# Side-chain swaps in a nanobody against a bacterial peptidyl-prolyl cis-trans isomerase

Target isomerase: MKYTVLKEGIGTDIKAGDQASVHYIGWLKDNGNLFDSSRQRGNPFVFPVGAGRVIRGWDIGVDMMKVGGHWIFILPPELAYGQRGAGGDIPPGATLVFDVEVLGIQ

Starting nanobody, numbered sequentially rather than by an antibody scheme: QVQLQESGGGLVQAGGSLRLSCAASERTFSNYAVGWFRQGPGKEREFAAAISASGDRTYYADSVKGRFTISRDNDKNTVYLQMNSLKPDDTAVYYCAAVFALRSLVTRRLEEYDYWGQGTQVTVSS

Computed backbone of the complex, before any changes:
Amino acid sequence: MKYTVLKEGIGTDIKAGDQASVHYIGWLKDNGNLFDSSRQRGNPFVFPVGAGRVIRGWDIGVDMMKVGGHWIFILPPELAYGQRGAGGDIPPGATLVFDVEVLGIQ
Amino acid sequence: QVQLQESGGGLVQAGGSLRLSCAASERTFSNYAVGWFRQGPGKEREFAAAISASGDRTYYADSVKGRFTISRDNDKNTVYLQMNSLKPDDTAVYYCAAVFALRSLVTRRLEEYDYWGQGTQVTVSS
């Protein structure tokens, strides 16, 4: 996977087992179509890092971040939804882009 | 671990309406996509409707389009299925199901949902 650091953050390092609180936007790399966003919901997304509760690229990527960090991830399909895709919005073999901001640990 | 509880089922005459509710134990239910599935007598469980975690994407089986409306109230940790113009063929046990956002997205595929309610019976008399 590839990533770009927009903001490194100065807070606590994220580690496996943390309940990370994030805002994110996800879109398809090939056409820019947005498929999900916590910012539209108005509530942060909270998940246990490294627990397999989300796609693999998230467990790997967020584990590298700090509280206050803001990164862009480019996830190949093997770190996302693979050749099966997901829902009506993620086609087979899709590369995904995620804008992820870590707000805190709960 | 989210626990789901359906309610609102019952007996209704053809042409009538019911509203099903799916209540969740977890205050962060807004982080879950939710689907409604149904299983008629002697049939396999089939997709009826689904709603994204944000509530901005909804999907319906062709057999219920225009009659069923899925919605959510994240303040109440509840997803609703409004069923209008009910037909005898809508008779089934209705299950709500949930999957954590970014584990999967809103989907018609029942195997992608991790958490399931116990079901509520809907019976539509002719």
């Amino acid at each position: 996977m590839k990533y770009t650091v927009l903001k490194e953050g100065i807070g606590t390092d994220i580690k496996a087992g943390d309940q990370a609180s994030v805002h994110y936007i996800g879109w398809l790399k090939d056409n820019g179509n947005l498929f999900d966003s916590s910012r539209q919901r108005g509530n942060p997304f909270v998940f246990p890092v490294g627990a397999g509760r989300v796609i693999r690229g998230w467990d790997i990527g967020v584990d590298m971040m700090k509280v206050g960090g803001h990164w862009i991830f480019i996830l190949p399909p093997e770190l996302a939804y693979g050749q099966r895709g997901a829902g009506g919005d993620i086609p087979p073999g899709a590369t995904l882009v995620f804008d992820v901001e870590v707000l805190g640990i709960q | 671990q989210v626990q789901l509880q359906e309610s609102g089922g019952g007996l209704v005459q053809a042409g009538g309406s019911l509203r099903l509710s799916c209540a969740a134990s977890e205050r962060t239910f807004s982080n879950y996509a939710v689907g409604w599935f149904r299983q008629g007598p002697g049939k396999e469980r089939e997709f009826a409707a689904a709603i994204s975690a944000s509530g901005d994407r909804t999907y319906y089986a062709d057999s219920v389009k225009g009659r069923f409306t899925i919605s959510r109230d994240n303040d109440k940790n509840t997803v609703y299925l409004q069923m209008n113009s009910l037909k005898p063929d809508d008779t089934a046990v209705y299950y709500c199901a949930a999957v954590f956002a970014l584990r999967s997205l809103v989907t018609r595929r029942l195997e992608e949902y991790d958490y399931w309610g116990q079901g509520t019976q809907v019976t539509v008399s002719s």

All structures and effects described here are computed predictions about the binding interface, not measurements.

## R103Q + D114E

With these two CDR3 swaps, predicted affinity is much higher. Arg103 lay against the target's Arg53, pairing like charges. In a shifted pose, Gln103 packs against target Ser38 and Arg41 and hydrogen-bonds to Arg41 and the Asn43 backbone, while its own backbone bonds to Tyr24 and Asp36.

Asp114 had no steady partner, but the longer Glu114 forms a salt bridge with target Arg53, and the binder's Asp56 gains one with Arg41. Better charge matching is a plausible explanation, though neither swap is tested alone. This variant becomes the parent.

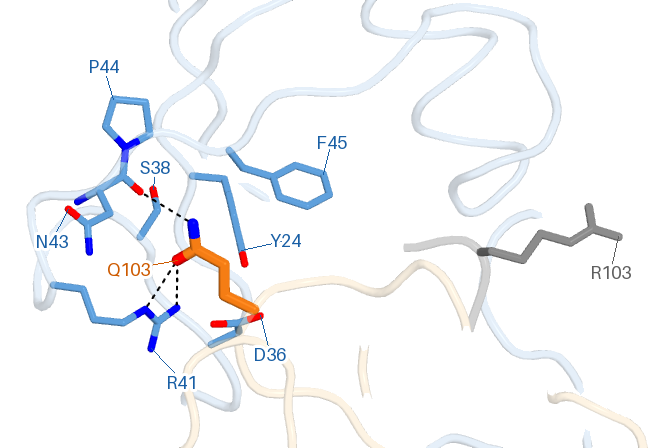
R103Q near target Tyr24, Asp36 and Arg41, with the old binder laid onto the new pose (old side chain gray, new orange, target residues blue). These views use one predicted model apiece and draw its polar contacts as dashes; a bond that most other predictions lack is treated as absent in the text.

## R57T + F100L + E114N + Y115F

The variant comes out far behind in the prediction, with no reliable binding arrangement. In the parent, CDR2's Arg57 and CDR3's Glu114 form salt bridges with target Asp89 and Arg53, which neutral replacements cannot keep. Leucine also removes the ring that Phe100 sets against target Phe45, Phe47 and Arg53. Tyr115 only grazes Arg53, making it a less likely cause.

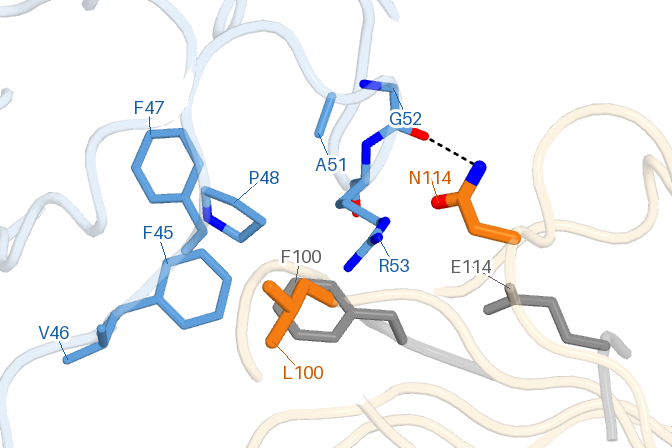
F100L and E114N beside target Phe45, Phe47 and Arg53.

## D56G + Q103A + S104G + L105I

Predicted affinity is far lower, and the complex is uncertain. The swaps remove CDR2's Asp56 salt bridge and the side-chain hydrogen bonds of CDR3's Gln103 and Ser104, all involving target Arg41. They also reshape Leu105, which touches target Tyr81 and Ile90. Stripping Arg41 of polar partners may be the main cost.

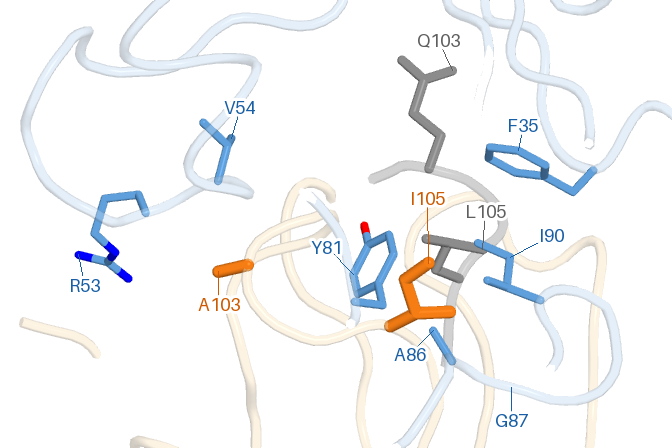
Q103A and L105I laid onto the parent's pose, with target Phe35, Tyr81 and Ile90.

## S54T + L102T + Q103W + S104N

This combination falls far behind and yields no dependable model. CDR3's Leu102 normally sits among the target's aromatic Tyr24, Phe45, Trp58 and Phe98, a pocket that smaller, polar threonine probably fills poorly. Tryptophan cannot reproduce Gln103's hydrogen bonding, and larger side chains at Ser104 and CDR2's Ser54 could crowd target Arg41.

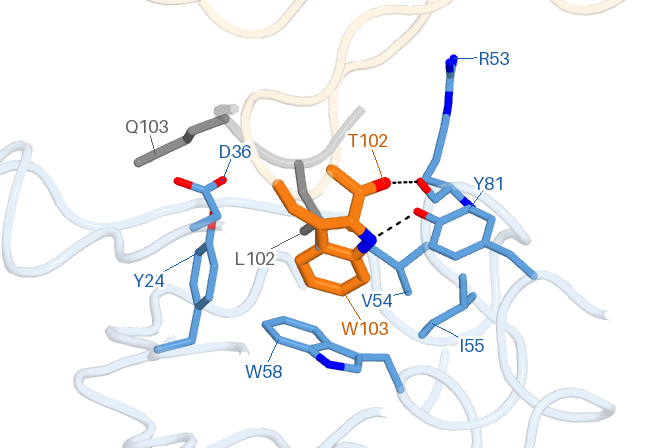
Q103W and L102T near target Tyr24, Asp36 and Trp58.

## R57S + R109K

Predicted affinity drops sharply, leaving the binder's placement unresolved. Serine lacks the charge and reach with which Arg57 engages target Asp89 and the Phe35 backbone. In CDR3, lysine keeps Arg109's charge but loses the guanidinium group, perhaps weakening its hydrogen bond to the backbone of target Arg84.

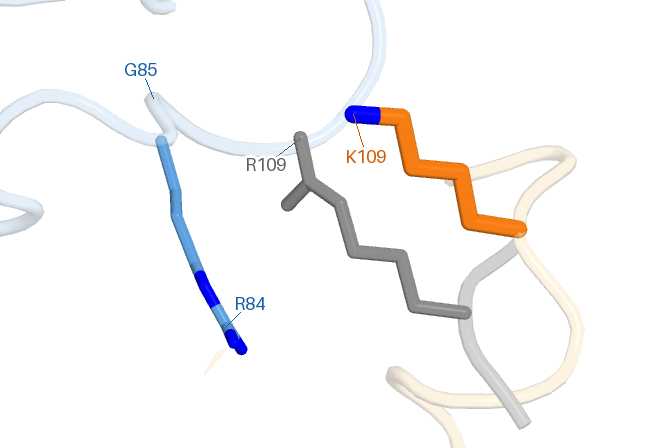
R109K beside target Arg84 and Gly85.

## R57F

On its own, this CDR2 swap puts the variant far behind in the prediction. Phe57 lies along target Leu34, Phe35, Asp36 and Ser37, but cannot keep the Asp89 salt bridge or the hydrogen bond to Phe35. The pose shifts, and the binder's Gln103 loses its backbone bonds. New packing apparently cannot replace a polar anchor here.

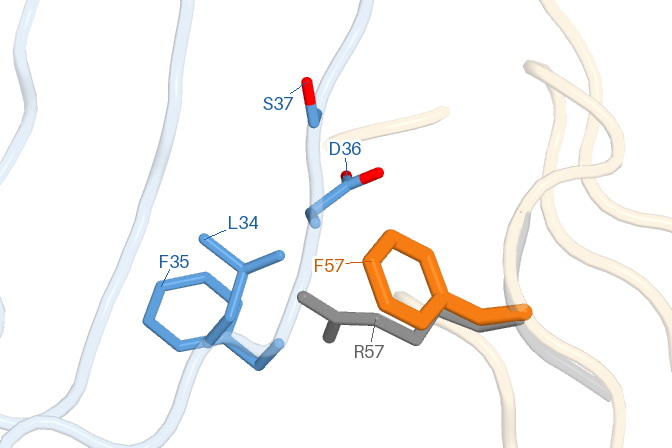
R57F along target Leu34 to Ser37, with the old binder laid onto the new pose.

## L105I

Predicted affinity is higher with this CDR3 swap. Leu105 touched target Tyr81 and Ile90, whereas Ile105 touches Phe35 and Tyr81. The two side chains are alike in size and hydrophobicity, so isoleucine's earlier branch point may simply fit this aromatic surface better. The swap passes into the new parent.

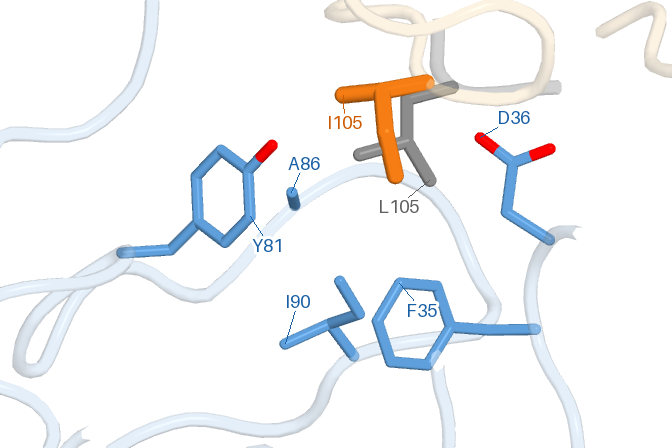
L105I among target Phe35, Tyr81 and Ile90.

## S104G + T107Y

These CDR3 swaps leave predicted affinity about level, and the parent stays. Gly104 gives up serine's side-chain bonds to target Asp36 and Arg41 but keeps the backbone bond to Asp36. Tyr107 reaches target Tyr81, where threonine had no steady contact, while the binder's Tyr59 leaves Gly88. Gains and losses may cancel.

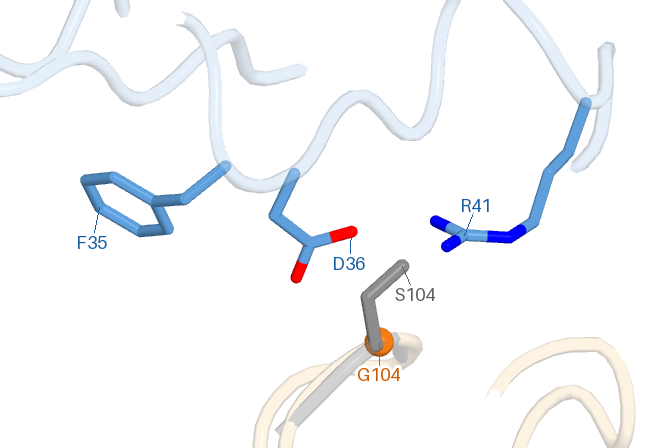
S104G beside target Phe35, Asp36 and Arg41.

## S54A

The prediction is essentially unchanged, so this CDR2 swap is not kept. Ala54 rests against target Arg41 just as serine did, suggesting that the hydroxyl adds little.

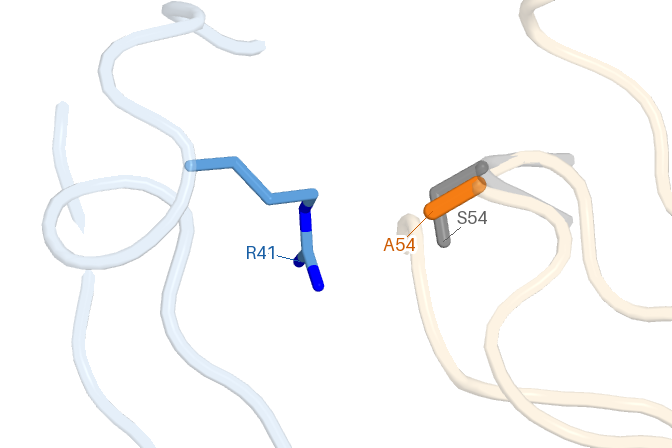
S54A against target Arg41.

## R57Y + L102M + S104A + Y115L

The variant comes out far behind, without a trustworthy predicted complex. Losing Arg57's salt bridge to target Asp89 is a strong suspect, given R57F. In CDR3, flexible methionine replaces Leu102 in the aromatic pocket, Ser104 loses its hydroxyl and the marginal Tyr115 its ring; their shares cannot be separated.

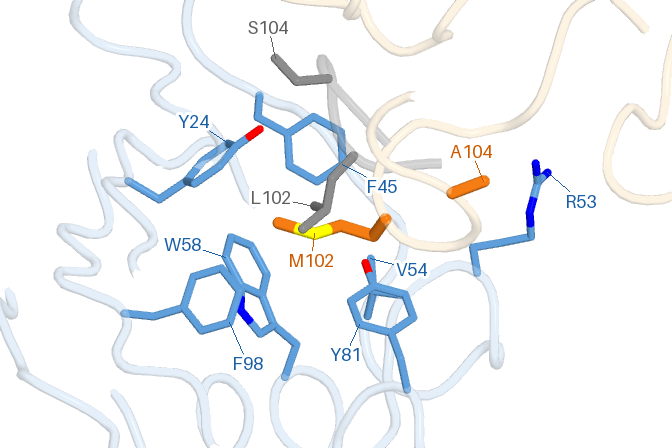
L102M and S104A, with target Tyr24, Phe45, Trp58 and Phe98.

## S52N + F100Y + L102F + Q103A

Predicted affinity is much lower, and no clear pose emerges. CDR2's Ser52 had no steady contact to lose. In CDR3, however, alanine removes Gln103's bonds to target Arg41 and Asn43, Tyr100 brings a hydroxyl to the Phe45 and Phe47 patch, and Phe102 adds bulk in the pocket. Any of these could contribute.

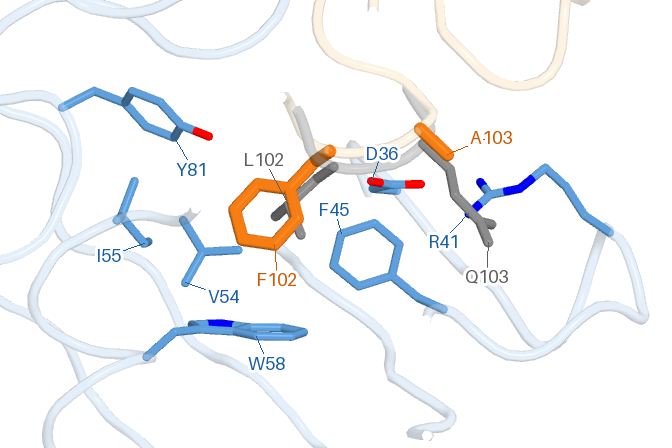
L102F and Q103A near target Arg41, Phe45 and Trp58.

## L102F

Alone, this swap comes out about even in the prediction and is not adopted. Phe102 keeps leucine's aromatic neighbors and also reaches target Val54, Ile55 and Tyr81, while the binder's Ile105 loses touch with Tyr81. The pocket appears to accept a ring without rewarding it, so this swap by itself does not explain the previous loss.

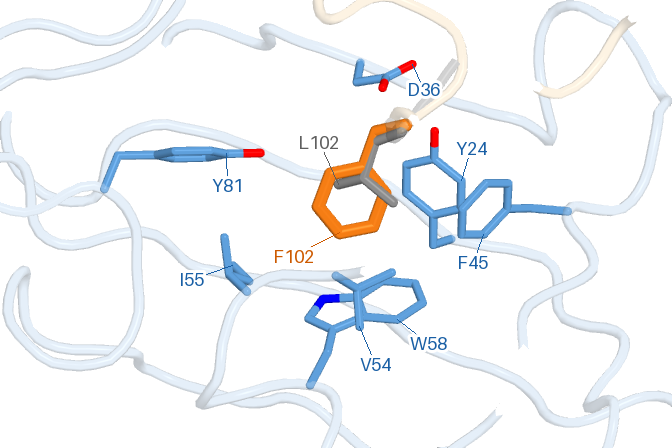
L102F among target Tyr24, Phe45, Val54, Ile55, Trp58 and Tyr81.

## Y59R + A101G + Q103G + I105S

Here predicted affinity falls steeply, with no credible complex. CDR2's Tyr59 had lain against target Gly87 and Gly88. In CDR3, Gln103 loses its polar side chain and Ile105 its hydrophobic contact with target Phe35 and Tyr81. Ala101 only brushed target Phe45, but the added glycines may loosen the loop.

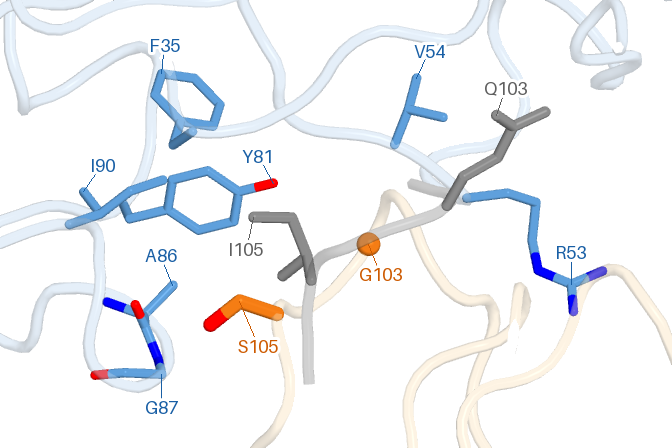
Q103G and I105S laid onto the parent's pose, with target Phe35, Tyr81 and Ile90.

## V106I + T107Y

This CDR3 pair lands far behind in the prediction, its pose undetermined. Val106 made a backbone hydrogen bond to target Gly87, and Thr107 had no lasting contact. Tyr107 was tolerated alongside Gly104, so either Ile106 or tyrosine next to an unchanged Ser104 may be the difficulty. The contacts do not settle it.

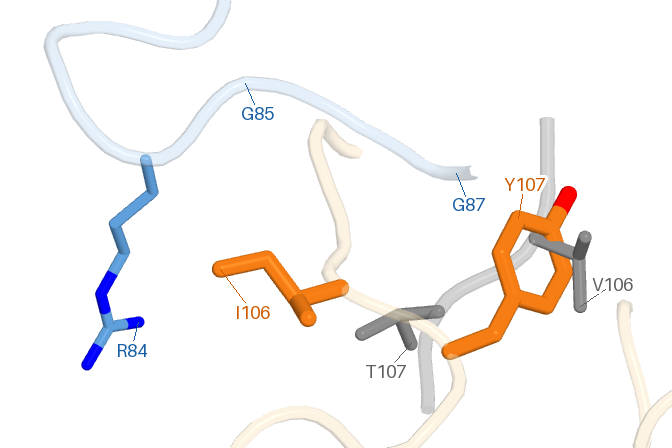
V106I and T107Y laid onto the parent's pose, near target Arg84, Gly85 and Gly87.

## N31S + F100H + L102D + E112D

Predicted affinity is far lower, and the binder finds no reliable position. Asp102 would bury a charge in the target's aromatic pocket, which is probably costly. Elsewhere in CDR3, His100 is more polar than phenylalanine, and shortening Glu112 may strain its salt bridge with target Arg84. CDR1's Asn31 made only glancing contact with target Val46.

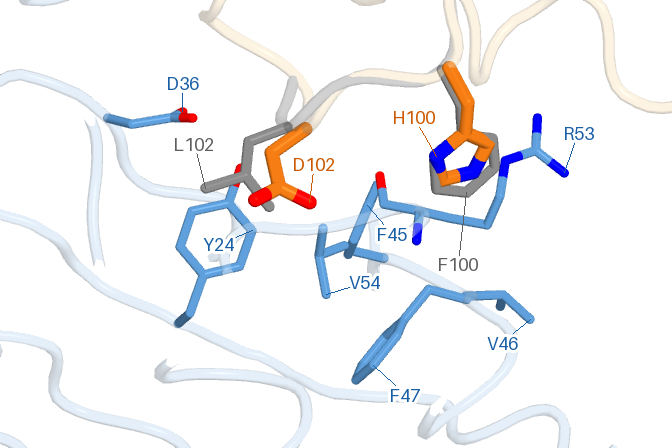
L102D and F100H laid onto the parent's pose, with target Tyr24, Phe45 and Phe47.

## S52N + S54A + S104G + T107Y

Together, these swaps come out ahead in the prediction and are kept. In CDR2, Asn52 now brushes target Arg41 and Ala54 still rests on it. In CDR3, Gly104 retains the backbone bond to target Asp36, and Tyr107 packs against Ala86. Meanwhile, the binder's Tyr59 leaves Gly88, and Gln103 loses its hydrogen bond to Arg41.

S54A and S104G + T107Y were each neutral, so the gain may come from Asn52 or from the combination. The contacts offer no clear explanation.

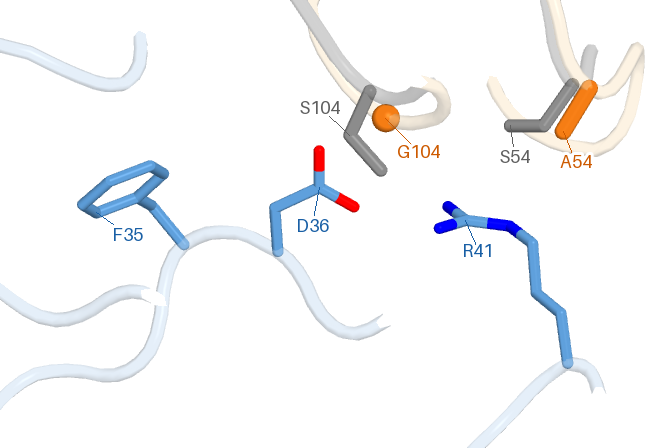
S104G and S54A with target Phe35, Asp36 and Arg41.

## The resulting design

The best design carries S52N + S54A + R103Q + S104G + L105I + T107Y + D114E. Its interface is modelled confidently, and its predicted affinity is far higher than at the start.

Final sequence: QVQLQESGGGLVQAGGSLRLSCAASERTFSNYAVGWFRQGPGKEREFAAAINAAGDRTYYADSVKGRFTISRDNDKNTVYLQMNSLKPDDTAVYYCAAVFALQGIVYRRLEEYEYWGQGTQVTVSS

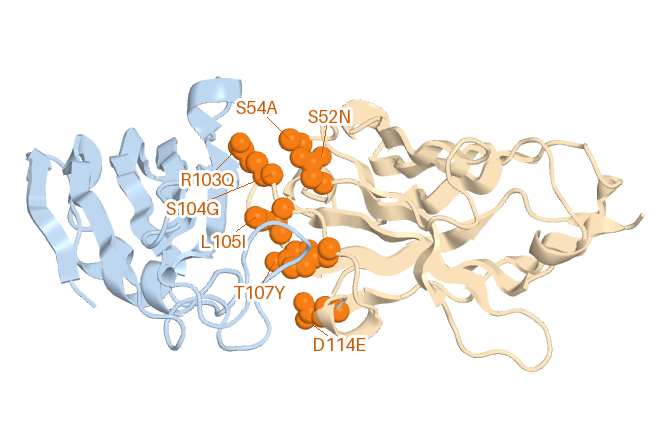
The final complex, with the target pale blue, the binder pale orange and side chains that differ from the start as orange spheres.

## What this target wants from a binder

The predictions favor a hydrophobic CDR3 core: leucine or phenylalanine at 102 in the target's aromatic pocket, Phe100 against target Phe45 and Phe47, and isoleucine at 105 against Phe35.

Around that core, they favor complementary charges, with binder Arg57 facing target Asp89, Asp56 facing Arg41 and Glu114 facing Arg53. Arg57 has the most direct support. Glutamine suits position 103, hydrogen-bonding to the target's backbone, while small residues suffice at 54 and 104.

The changes to avoid are replacing Arg57, shrinking or greatly enlarging Gln103, and putting polar or charged groups at 100, 102 or 105. Apart from Arg57, these warnings rest on variants with several swaps, so they are less certain for any single position.